Designing a nanobody against FlaF

The target is the bacterial flagellar biosynthesis regulatory protein FlaF.

Target sequence: MKVPDYKDPSQQPANPLGAYAAQAKESLSQREKEAHALVKAANSMQKLVENMDGAGAADVSAEDIEVTLDYNRQLWALFYEKAEEQLEKAPDALSQNIISLGNFVFMRSRQISKETNRDAQKRLFSILVDINRQIATGLFSAR

Starting nanobody, numbered sequentially along the chain: EVQLVESGGGLVQAGGSLRLSCVASGISIKKSWLAWYRQPPGNERDWVATIYLRYIEYADSVKGRFTVSRDNAKNTLYLQMNSLEPEDTATYYCWDSNSKIWGQGTLVTVSS

Folding the sequences together gives this model.
Amino acid sequence: MKVPDYKDPSQQPANPLGAYAAQAKESLSQREKEAHALVKAANSMQKLVENMDGAGAADVSAEDIEVTLDYNRQLWALFYEKAEEQLEKAPDALSQNIISLGNFVFMRSRQISKETNRDAQKRLFSILVDINRQIATGLFSAR
Amino acid sequence: EVQLVESGGGLVQAGGSLRLSCVASGISIKKSWLAWYRQPPGNERDWVATIYLRYIEYADSVKGRFTVSRDNAKNTLYLQMNSLEPEDTATYYCWDSNSKIWGQGTLVTVSS
């Protein structure tokens, strides 16, 4: 069979969010819930980007943007908290990556909120969409 | 019920320093998404700083001069303001993202 035999514990699972905090105990259902939440947030942001290009561009309100950003921010806050708790116990490369990605997500979310140039907003949203989709893909691929 | 109470405001000369406090009840500040805002006289509230776990972010206008911190045992959020300028004159508020609760504010006046 074709599944590679990885020996690197820091790269081990494609589940960067829960692998180390719940290492022996995390259920497949929990990883699936996390992945679906990431995809849901990514799809909501992508829909805003698409609406910014279309005939409804004037209908994309600051409130729509803030609600969408807030959902993604709350999701990443949960991942961030779990990573922080793990790092209080021991060094952990996956948890450090989640902290770094979370810092980026939080900072760019504020940047999107303050941005008045629509093309710049779309580019920033697209980066967040890509981050969420890549993490979700890793969670779905977990072994 | 969530309650936030700011204190420590007052009159200070330009170049001076002041430390604001925000005492929280009904929430634990250790795991809360908290922020400082300020409202200059006759203007809208402006974001100053955010703190969540190890994440800290500052508005460009205060970066390097203001420091946010917390004391989990006292359930208190702090804003250390150094090198104050007359433009820092405002009512300062703390805010909790989850409850959407504001404090009552504390007035800071920076004289030239």
């Amino acid at each position: 069979m074709k599944v590679p035999d990885y020996k690197d514990p820091s790269q081990q699972p494609a589940n960067p969010l829960g692998a180390y905090a719940a290492q022996a105990k995390e259920s497949l259902s929990q990883r699936e819930k996390e992945a679906h939440a990431l995809v849901k947030a990514a799809n909501s942001m992508q829909k805003l980007v698409e609406n910014m290009d279309g005939a409804g561009a004037a209908d994309v309100s600051a409130e729509d943007i803030e609600v969408t950003l807030d959902y993604n921010r709350q999701l990443w806050a949960l991942f961030y908290e779990k990573a922080e708790e793990q790092l209080e116990k021991a060094p952990d490369a996956l948890s450090q990556n989640i902290i770094s990605l979370g810092n980026f997500v939080f900072m760019r979310s504020r940047q999107i909120s303050k941005e008045t140039n629509r093309d710049a907003q779309k580019r920033l949203f697209s980066i967040l969409v890509d981050i969420n989709r890549q993490i979700a893909t890793g969670l779905f691929s977990a072994r | 019920e969530v309650q936030l109470v700011e204190s420590g405001g007052g009159l200070v000369q330009a170049g001076g320093s002041l430390r604001l406090s925000c005492v929280a009840s009904g929430i634990s500040i250790k795991k809360s998404w908290l922020a400082w805002y300020r409202q200059p006289p006759g203007n809208e509230r402006d974001w100053v700083a955010t703190i969540y776990l190890r994440y800290i972010e500052y508005a460009d206008s205060v970066k390097g001069r203001f420091t946010v911190s917390r004391d989990n045992a006292k359930n208190t959020l702090y804003l250390q303001m150094n090198s104050l300028e007359p433009e820092d004159t405002a009512t300062y508020y703390c805010w909790d993202s989850n409850s959407k609760i504001w404090g009552q504010g504390t007035l800071v006046t920076v004289s030239s």

The structures and binding effects described here are computed estimates that would need confirming by experiment.

Round 1. Q: Is there any binding benefit from L53M with Y55S? A: None. The pair is a large predicted liability, and the starting design remains the parent sequence. The binder's Leu53 rests against FlaF's Tyr80, Glu81 and Glu84. Its Tyr55 lies against the target's Tyr80, Asn103 and Phe106 and hydrogen bonds to the backbone of Met107. The variant has no reliable modelled placement. Serine is probably too small to replace the ring, although the methionine may share the blame.

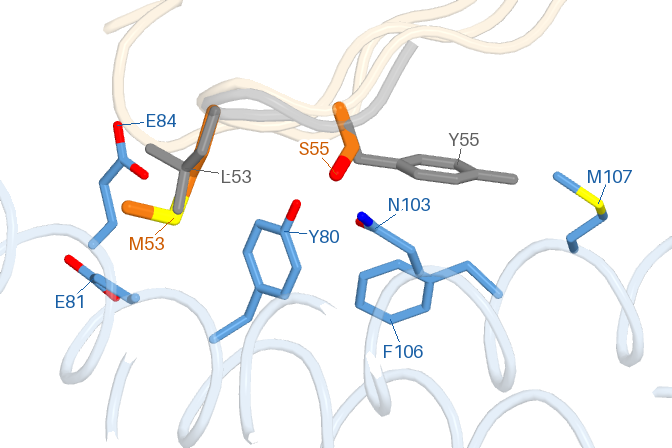
L53M and Y55S are laid onto the parent's pose near FlaF's Tyr80, Glu84 and Phe106, with old side chains gray, new ones orange and target residues blue. The close-ups each come from a single predicted structure, whose polar contacts are dashed; the text counts only contacts that most of the models share.

Round 2. Q: What's the verdict on Y52E with R54L? A: Unfavourable, with much weaker predicted binding, so neither is kept. The binder's Tyr52 sits among FlaF's Ala77, Tyr80 and Phe106 and hydrogen bonds to the Ala77 backbone. Its neighbour in CDR2, Arg54, touches the target's Tyr80 and Ile99 and forms a salt bridge with Glu84. No convincing complex emerges for the variant. Losing a ring and a positive charge while adding an acid plausibly suits this glutamate-rich helix poorly.

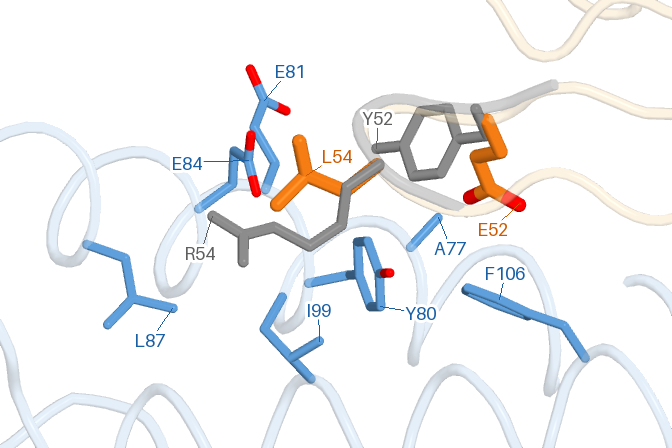
Y52E and R54L are overlaid on the parent's pose beside FlaF's Ala77, Tyr80, Glu84 and Phe106.

Round 3. Q: Does S28T with E57D damage binding to the target? A: It doesn't; predicted binding improves, and both changes enter the parent sequence. Binder position 28, in CDR1, makes no lasting contact as serine or threonine. In CDR2, Glu57 forms a salt bridge with FlaF's Arg110, whereas the shorter Asp57 only grazes the target's Met107. The binder's Tyr55 trades its hydrogen bond to Met107 for packing against it, its Thr50 loses a hydrogen bond to Arg110, and its Lys31 stops leaning on the target's Glu81. These shifts are mostly losses and do not explain the gain.

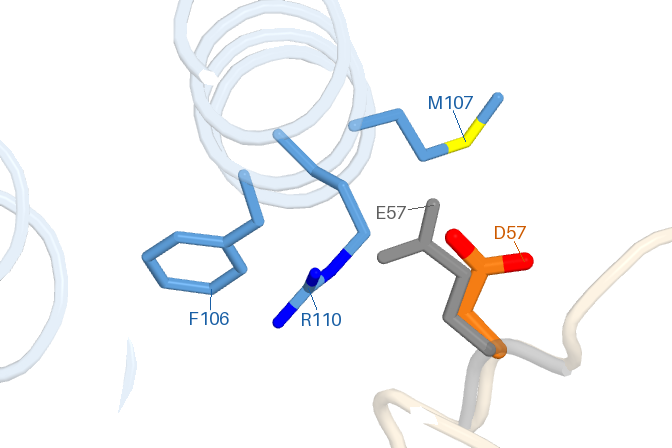
E57D is shown with FlaF's Phe106, Met107 and Arg110.

Round 4. Q: Would Y52M with Y55V leave the nanobody binding any differently from the parent sequence? A: Yes, it is predicted to bind far more weakly, and the pair is dropped. In the parent, both tyrosines lie against FlaF's Tyr80 and Phe106, forming an aromatic cluster. The variant cannot be placed with confidence. Methionine and valine are hydrophobic, so the result suggests that this surface also calls for the shape of a ring or the hydrogen bonding of a tyrosine.

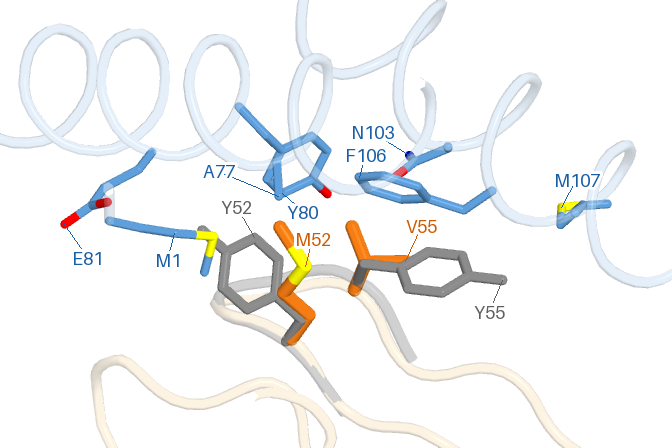
Y52M and Y55V are superimposed on the parent's pose near FlaF's Ala77, Tyr80, Asn103 and Phe106.

Round 5. Q: True or false: the variant with Y55K and D57M binds less tightly than the parent sequence? A: True, it is predicted to bind much less tightly, and the parent stands. The binder's Asp57 only brushes FlaF's Met107, while its Tyr55 fits against the target's Tyr80, Asn103, Phe106 and Met107. There is no dependable model of the new contacts. Exchanging that ring for a flexible, charged lysine seems the likelier cause, but the two changes are not tested apart.

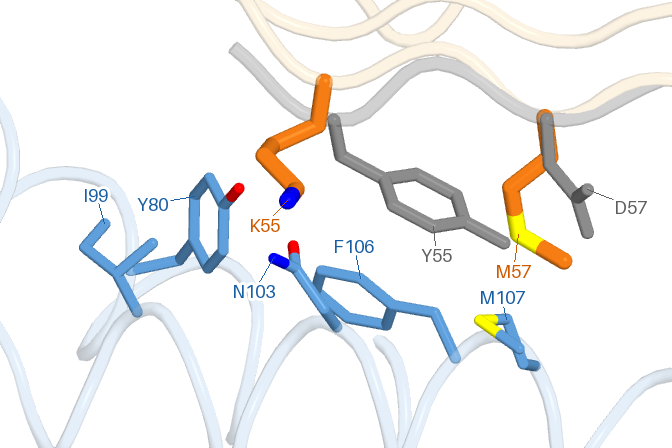
Y55K and D57M are laid onto the parent's pose beside FlaF's Tyr80, Asn103, Phe106 and Met107.

Round 6. Q: Does any binding benefit come from Y52I with Y55L? A: None. The computed effect is a severe liability, so both are discarded. The changes remove the binder rings that meet FlaF's Tyr80 and Phe106, along with the hydroxyl available to bond with the target's Ala77 backbone. The variant finds no trustworthy position on FlaF. As in round 4, aliphatic side chains appear unable to stand in for the two tyrosines together.

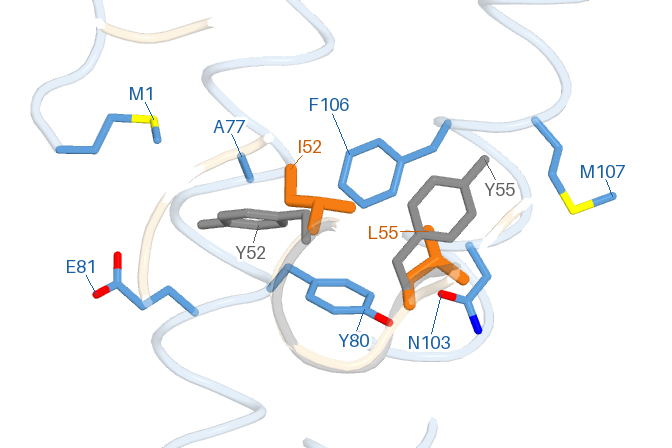
Y52I and Y55L are overlaid on the parent's pose with FlaF's Ala77, Tyr80, Asn103 and Phe106.

Round 7. Q: What's the verdict on S97Y? A: Favourable: predicted binding improves, and Tyr97 joins the parent sequence. Ser97, in the binder's CDR3, hardly reaches FlaF's Arg73. Tyrosine extends across the target's Asp70, Arg73 and Gln74 and hydrogen bonds to Asp70, though the binder's Tyr55 slips away from FlaF's Met107. This lone change earns the credit, probably because a large polar ring covers a stretch of helix that serine leaves open.

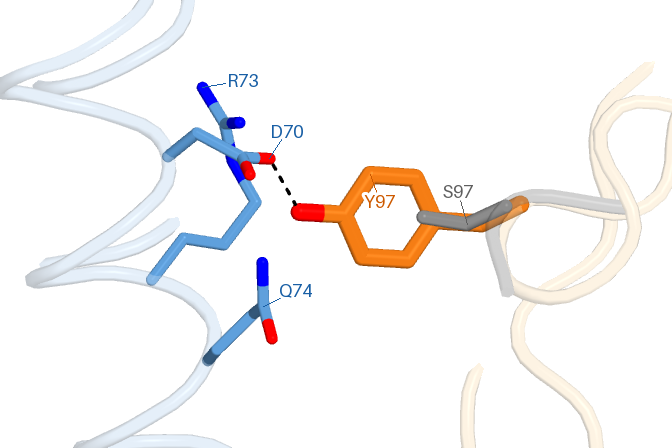
S97Y is shown with FlaF's Asp70, Arg73 and Gln74.

Round 8. Q: Does W33M with L53R damage binding? A: It does; modelled binding suffers badly, and the parent is retained. Trp33, in the binder's CDR1, rests on FlaF's Arg73 and Phe106, and the binder's Leu53 on the target's Tyr80, Glu81 and Glu84. Arginine might seem a natural partner for those glutamates, yet the variant yields no credible bound arrangement. Disturbed packing at either position could be responsible.

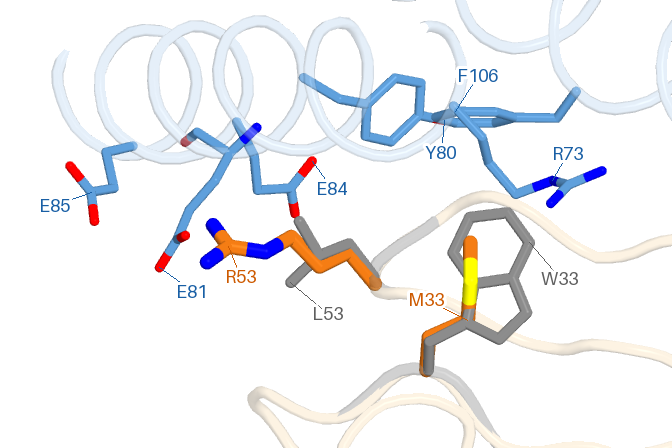
W33M and L53R are set onto the parent's pose near FlaF's Arg73, Tyr80, Glu81, Glu84 and Phe106.

Round 9. Q: Would W33M alone make the nanobody bind any differently from the parent sequence? A: No, essentially no differently in the prediction, and the parent keeps Trp33. The binder's Met33 touches FlaF's Arg73 and Phe106 just as tryptophan does. Meanwhile the target's Asp70 loses its hold on the binder's Tyr97 and gains a salt bridge with the binder's Lys100. Position 33 thus seems to manage without a ring, which points to L53R, alone or in combination, as the trouble in round 8.

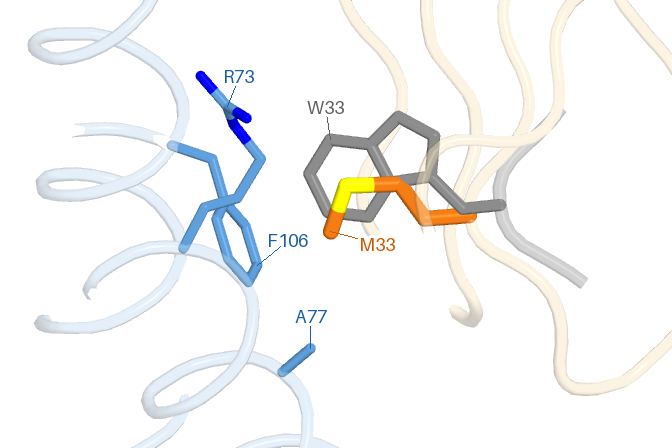
W33M is shown beside FlaF's Arg73, Ala77 and Phe106.

Round 10. Q: True or false: W33Y with N98D gives looser binding than the parent sequence? A: False; predicted binding is tighter, and both changes are carried forward. The binder's Tyr33 preserves the packing against FlaF's Arg73 and Phe106. In CDR3, Asn98 has no stable partner, but Asp98 forms a salt bridge with that same arginine. The target's Asp70 again leaves the binder's Tyr97 and pairs with its Lys100. The new charge pair at position 98 is an appealing explanation, although its effect cannot be separated from that of W33Y.

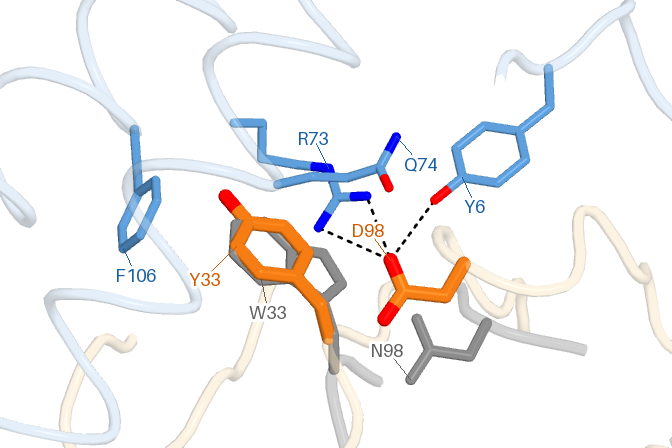
W33Y and N98D are shown with FlaF's Arg73, Gln74 and Phe106.

Round 11. Q: Is there any binding benefit from R54N with K100L? A: None. They are a major predicted liability and are left behind. In the parent, Arg54 pairs with FlaF's Glu84 and lies against the target's Tyr80 and Ile99, while the binder's Lys100 pairs with FlaF's Asp70. How the variant would sit is unresolved. Neutral side chains cannot make these salt bridges, which plausibly loosens the grip of both CDR2 and CDR3.

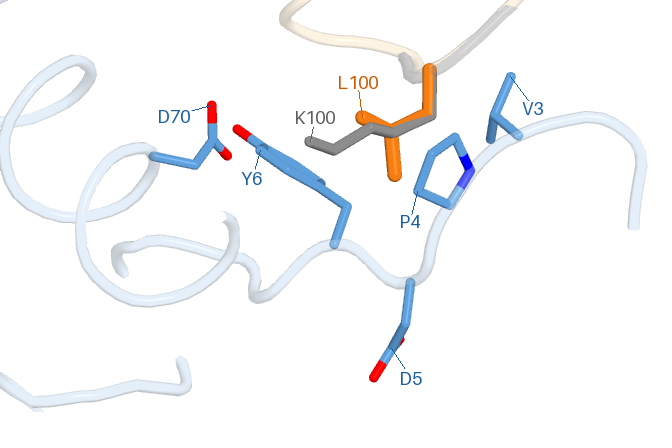
K100L is laid onto the parent's pose near FlaF's Asp5, Tyr6 and Asp70.

Round 12. Q: What's the verdict on Y97V with K100E? A: Unfavourable, with far weaker binding expected, so the parent is unchanged. The binder's Tyr97 normally leans on FlaF's Arg73, and its Lys100 pairs with the target's Asp70. The variant adopts a different pose, in which Val97 skims FlaF's His36 and Lys40 and Glu100 forms a salt bridge with FlaF's Lys33. Repulsion from Asp70 and the missing ring may disfavour the original site, and the new salt bridge evidently does not compensate.

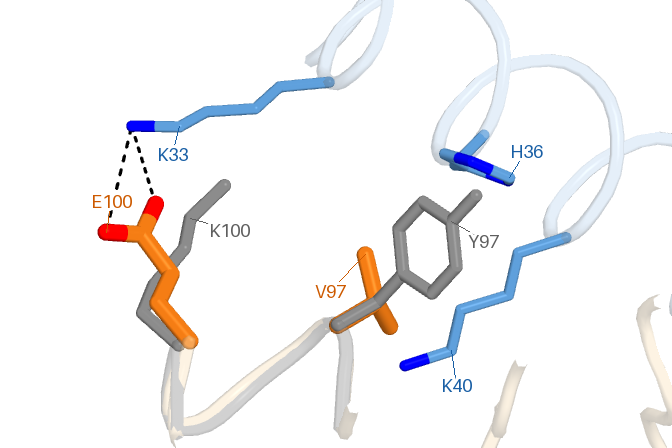
Y97V and K100E are shown near FlaF's Lys33, His36 and Lys40, with the parent laid onto the variant's pose.

Round 13. Q: Does T50A with Y55K harm binding to FlaF? A: It does; computed binding falls sharply, and neither change stays. The binder's Thr50 has no persistent target contact in this parent. Its Tyr55 nestles against FlaF's Tyr80, Asn103 and Phe106 and once more hydrogen bonds to the Met107 backbone. The variant gives no reliable complex. The echo of round 5 casts suspicion on Y55K, though alanine at position 50 could also alter the support for the loop.

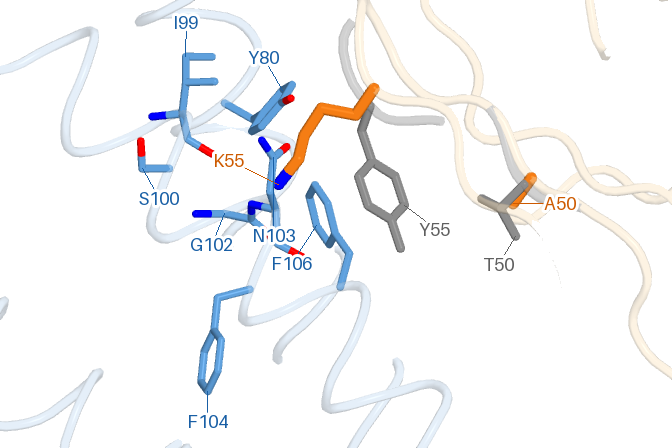
T50A and Y55K are overlaid on the parent's pose near FlaF's Tyr80, Ile99, Asn103 and Phe106.

Round 14. Q: Would Y52V with I101V leave binding any different from that of the parent sequence? A: Yes, much weaker by prediction, and the pair is set aside. The binder's Ile101 does not consistently touch FlaF, whereas its Tyr52 contacts the target's Ala77, Tyr80 and Phe106. The variant's placement is too uncertain to read. Valine at position 52 lacks both the reach of the ring and a hydroxyl for the Ala77 backbone, making it the likelier culprit, though an indirect effect of I101V is possible.

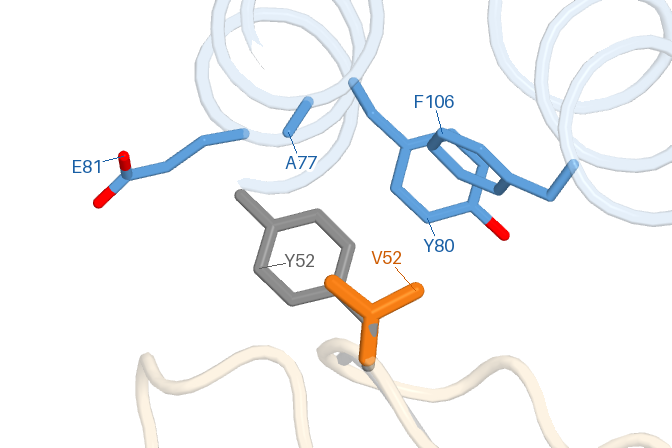
Y52V is superimposed on the parent's pose beside FlaF's Ala77, Tyr80, Glu81 and Phe106.

Round 15. Q: True or false: the variant with Y97D and K100L binds less tightly than the parent sequence? A: True, far less tightly in the prediction, so neither is adopted. The changes take away the binder's ring against FlaF's Arg73 and its positive charge opposite the target's Asp70, and no well-defined complex results. Aspartate could in principle pair with Arg73, but any such attraction seems too little to offset what is lost.

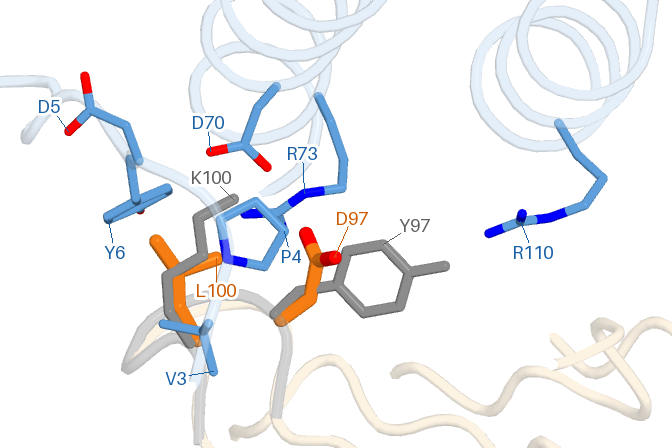
Y97D and K100L are laid onto the parent's pose near FlaF's Asp70, Arg73 and Arg110.

The best design carries S28T, W33Y, E57D, S97Y and N98D. Its interface is modelled with confidence, and it is predicted to bind far better than the starting nanobody.

Final sequence: EVQLVESGGGLVQAGGSLRLSCVASGITIKKSYLAWYRQPPGNERDWVATIYLRYIDYADSVKGRFTVSRDNAKNTLYLQMNSLEPEDTATYYCWDYDSKIWGQGTLVTVSS

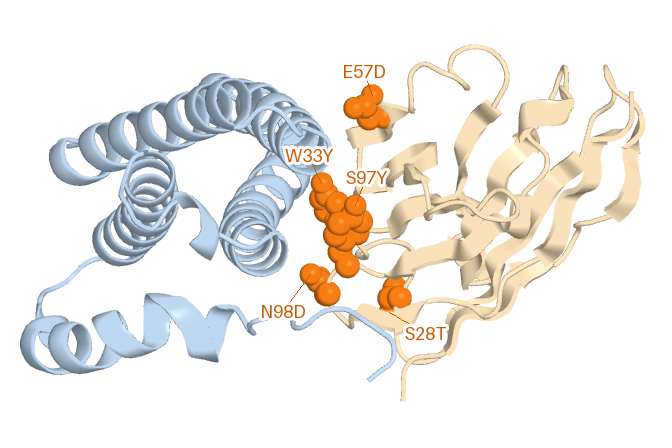
The whole final complex shows FlaF in pale blue and the nanobody in pale orange, with side chains that differ from the start as orange spheres.

The predictions favour a binder that keeps its CDR2 core. Tyrosines at 52 and 55 meet FlaF's Tyr80 and Phe106, leucine at 53 lies along the target's Tyr80, Glu81 and Glu84, and arginine at 54 pairs with that Glu84. Beside this core, the binder's Lys31 pairs with FlaF's Glu81 and its Trp47 rests on FlaF's Arg110, though neither is tested. Binder position 33 is more forgiving, since tryptophan, methionine and tyrosine all reach the target's Arg73 and Phe106. In CDR3, the predictions favour a tyrosine at 97 and an aspartate at 98 against FlaF's Arg73, with a lysine at 100 opposite FlaF's Asp70.

They argue against replacing Tyr52, Tyr55 or Tyr97 with small, aliphatic or charged side chains, against arginine at 53, and against removing the positive charge at 54 or 100. These warnings come mostly from paired changes, so the share of each position remains an inference.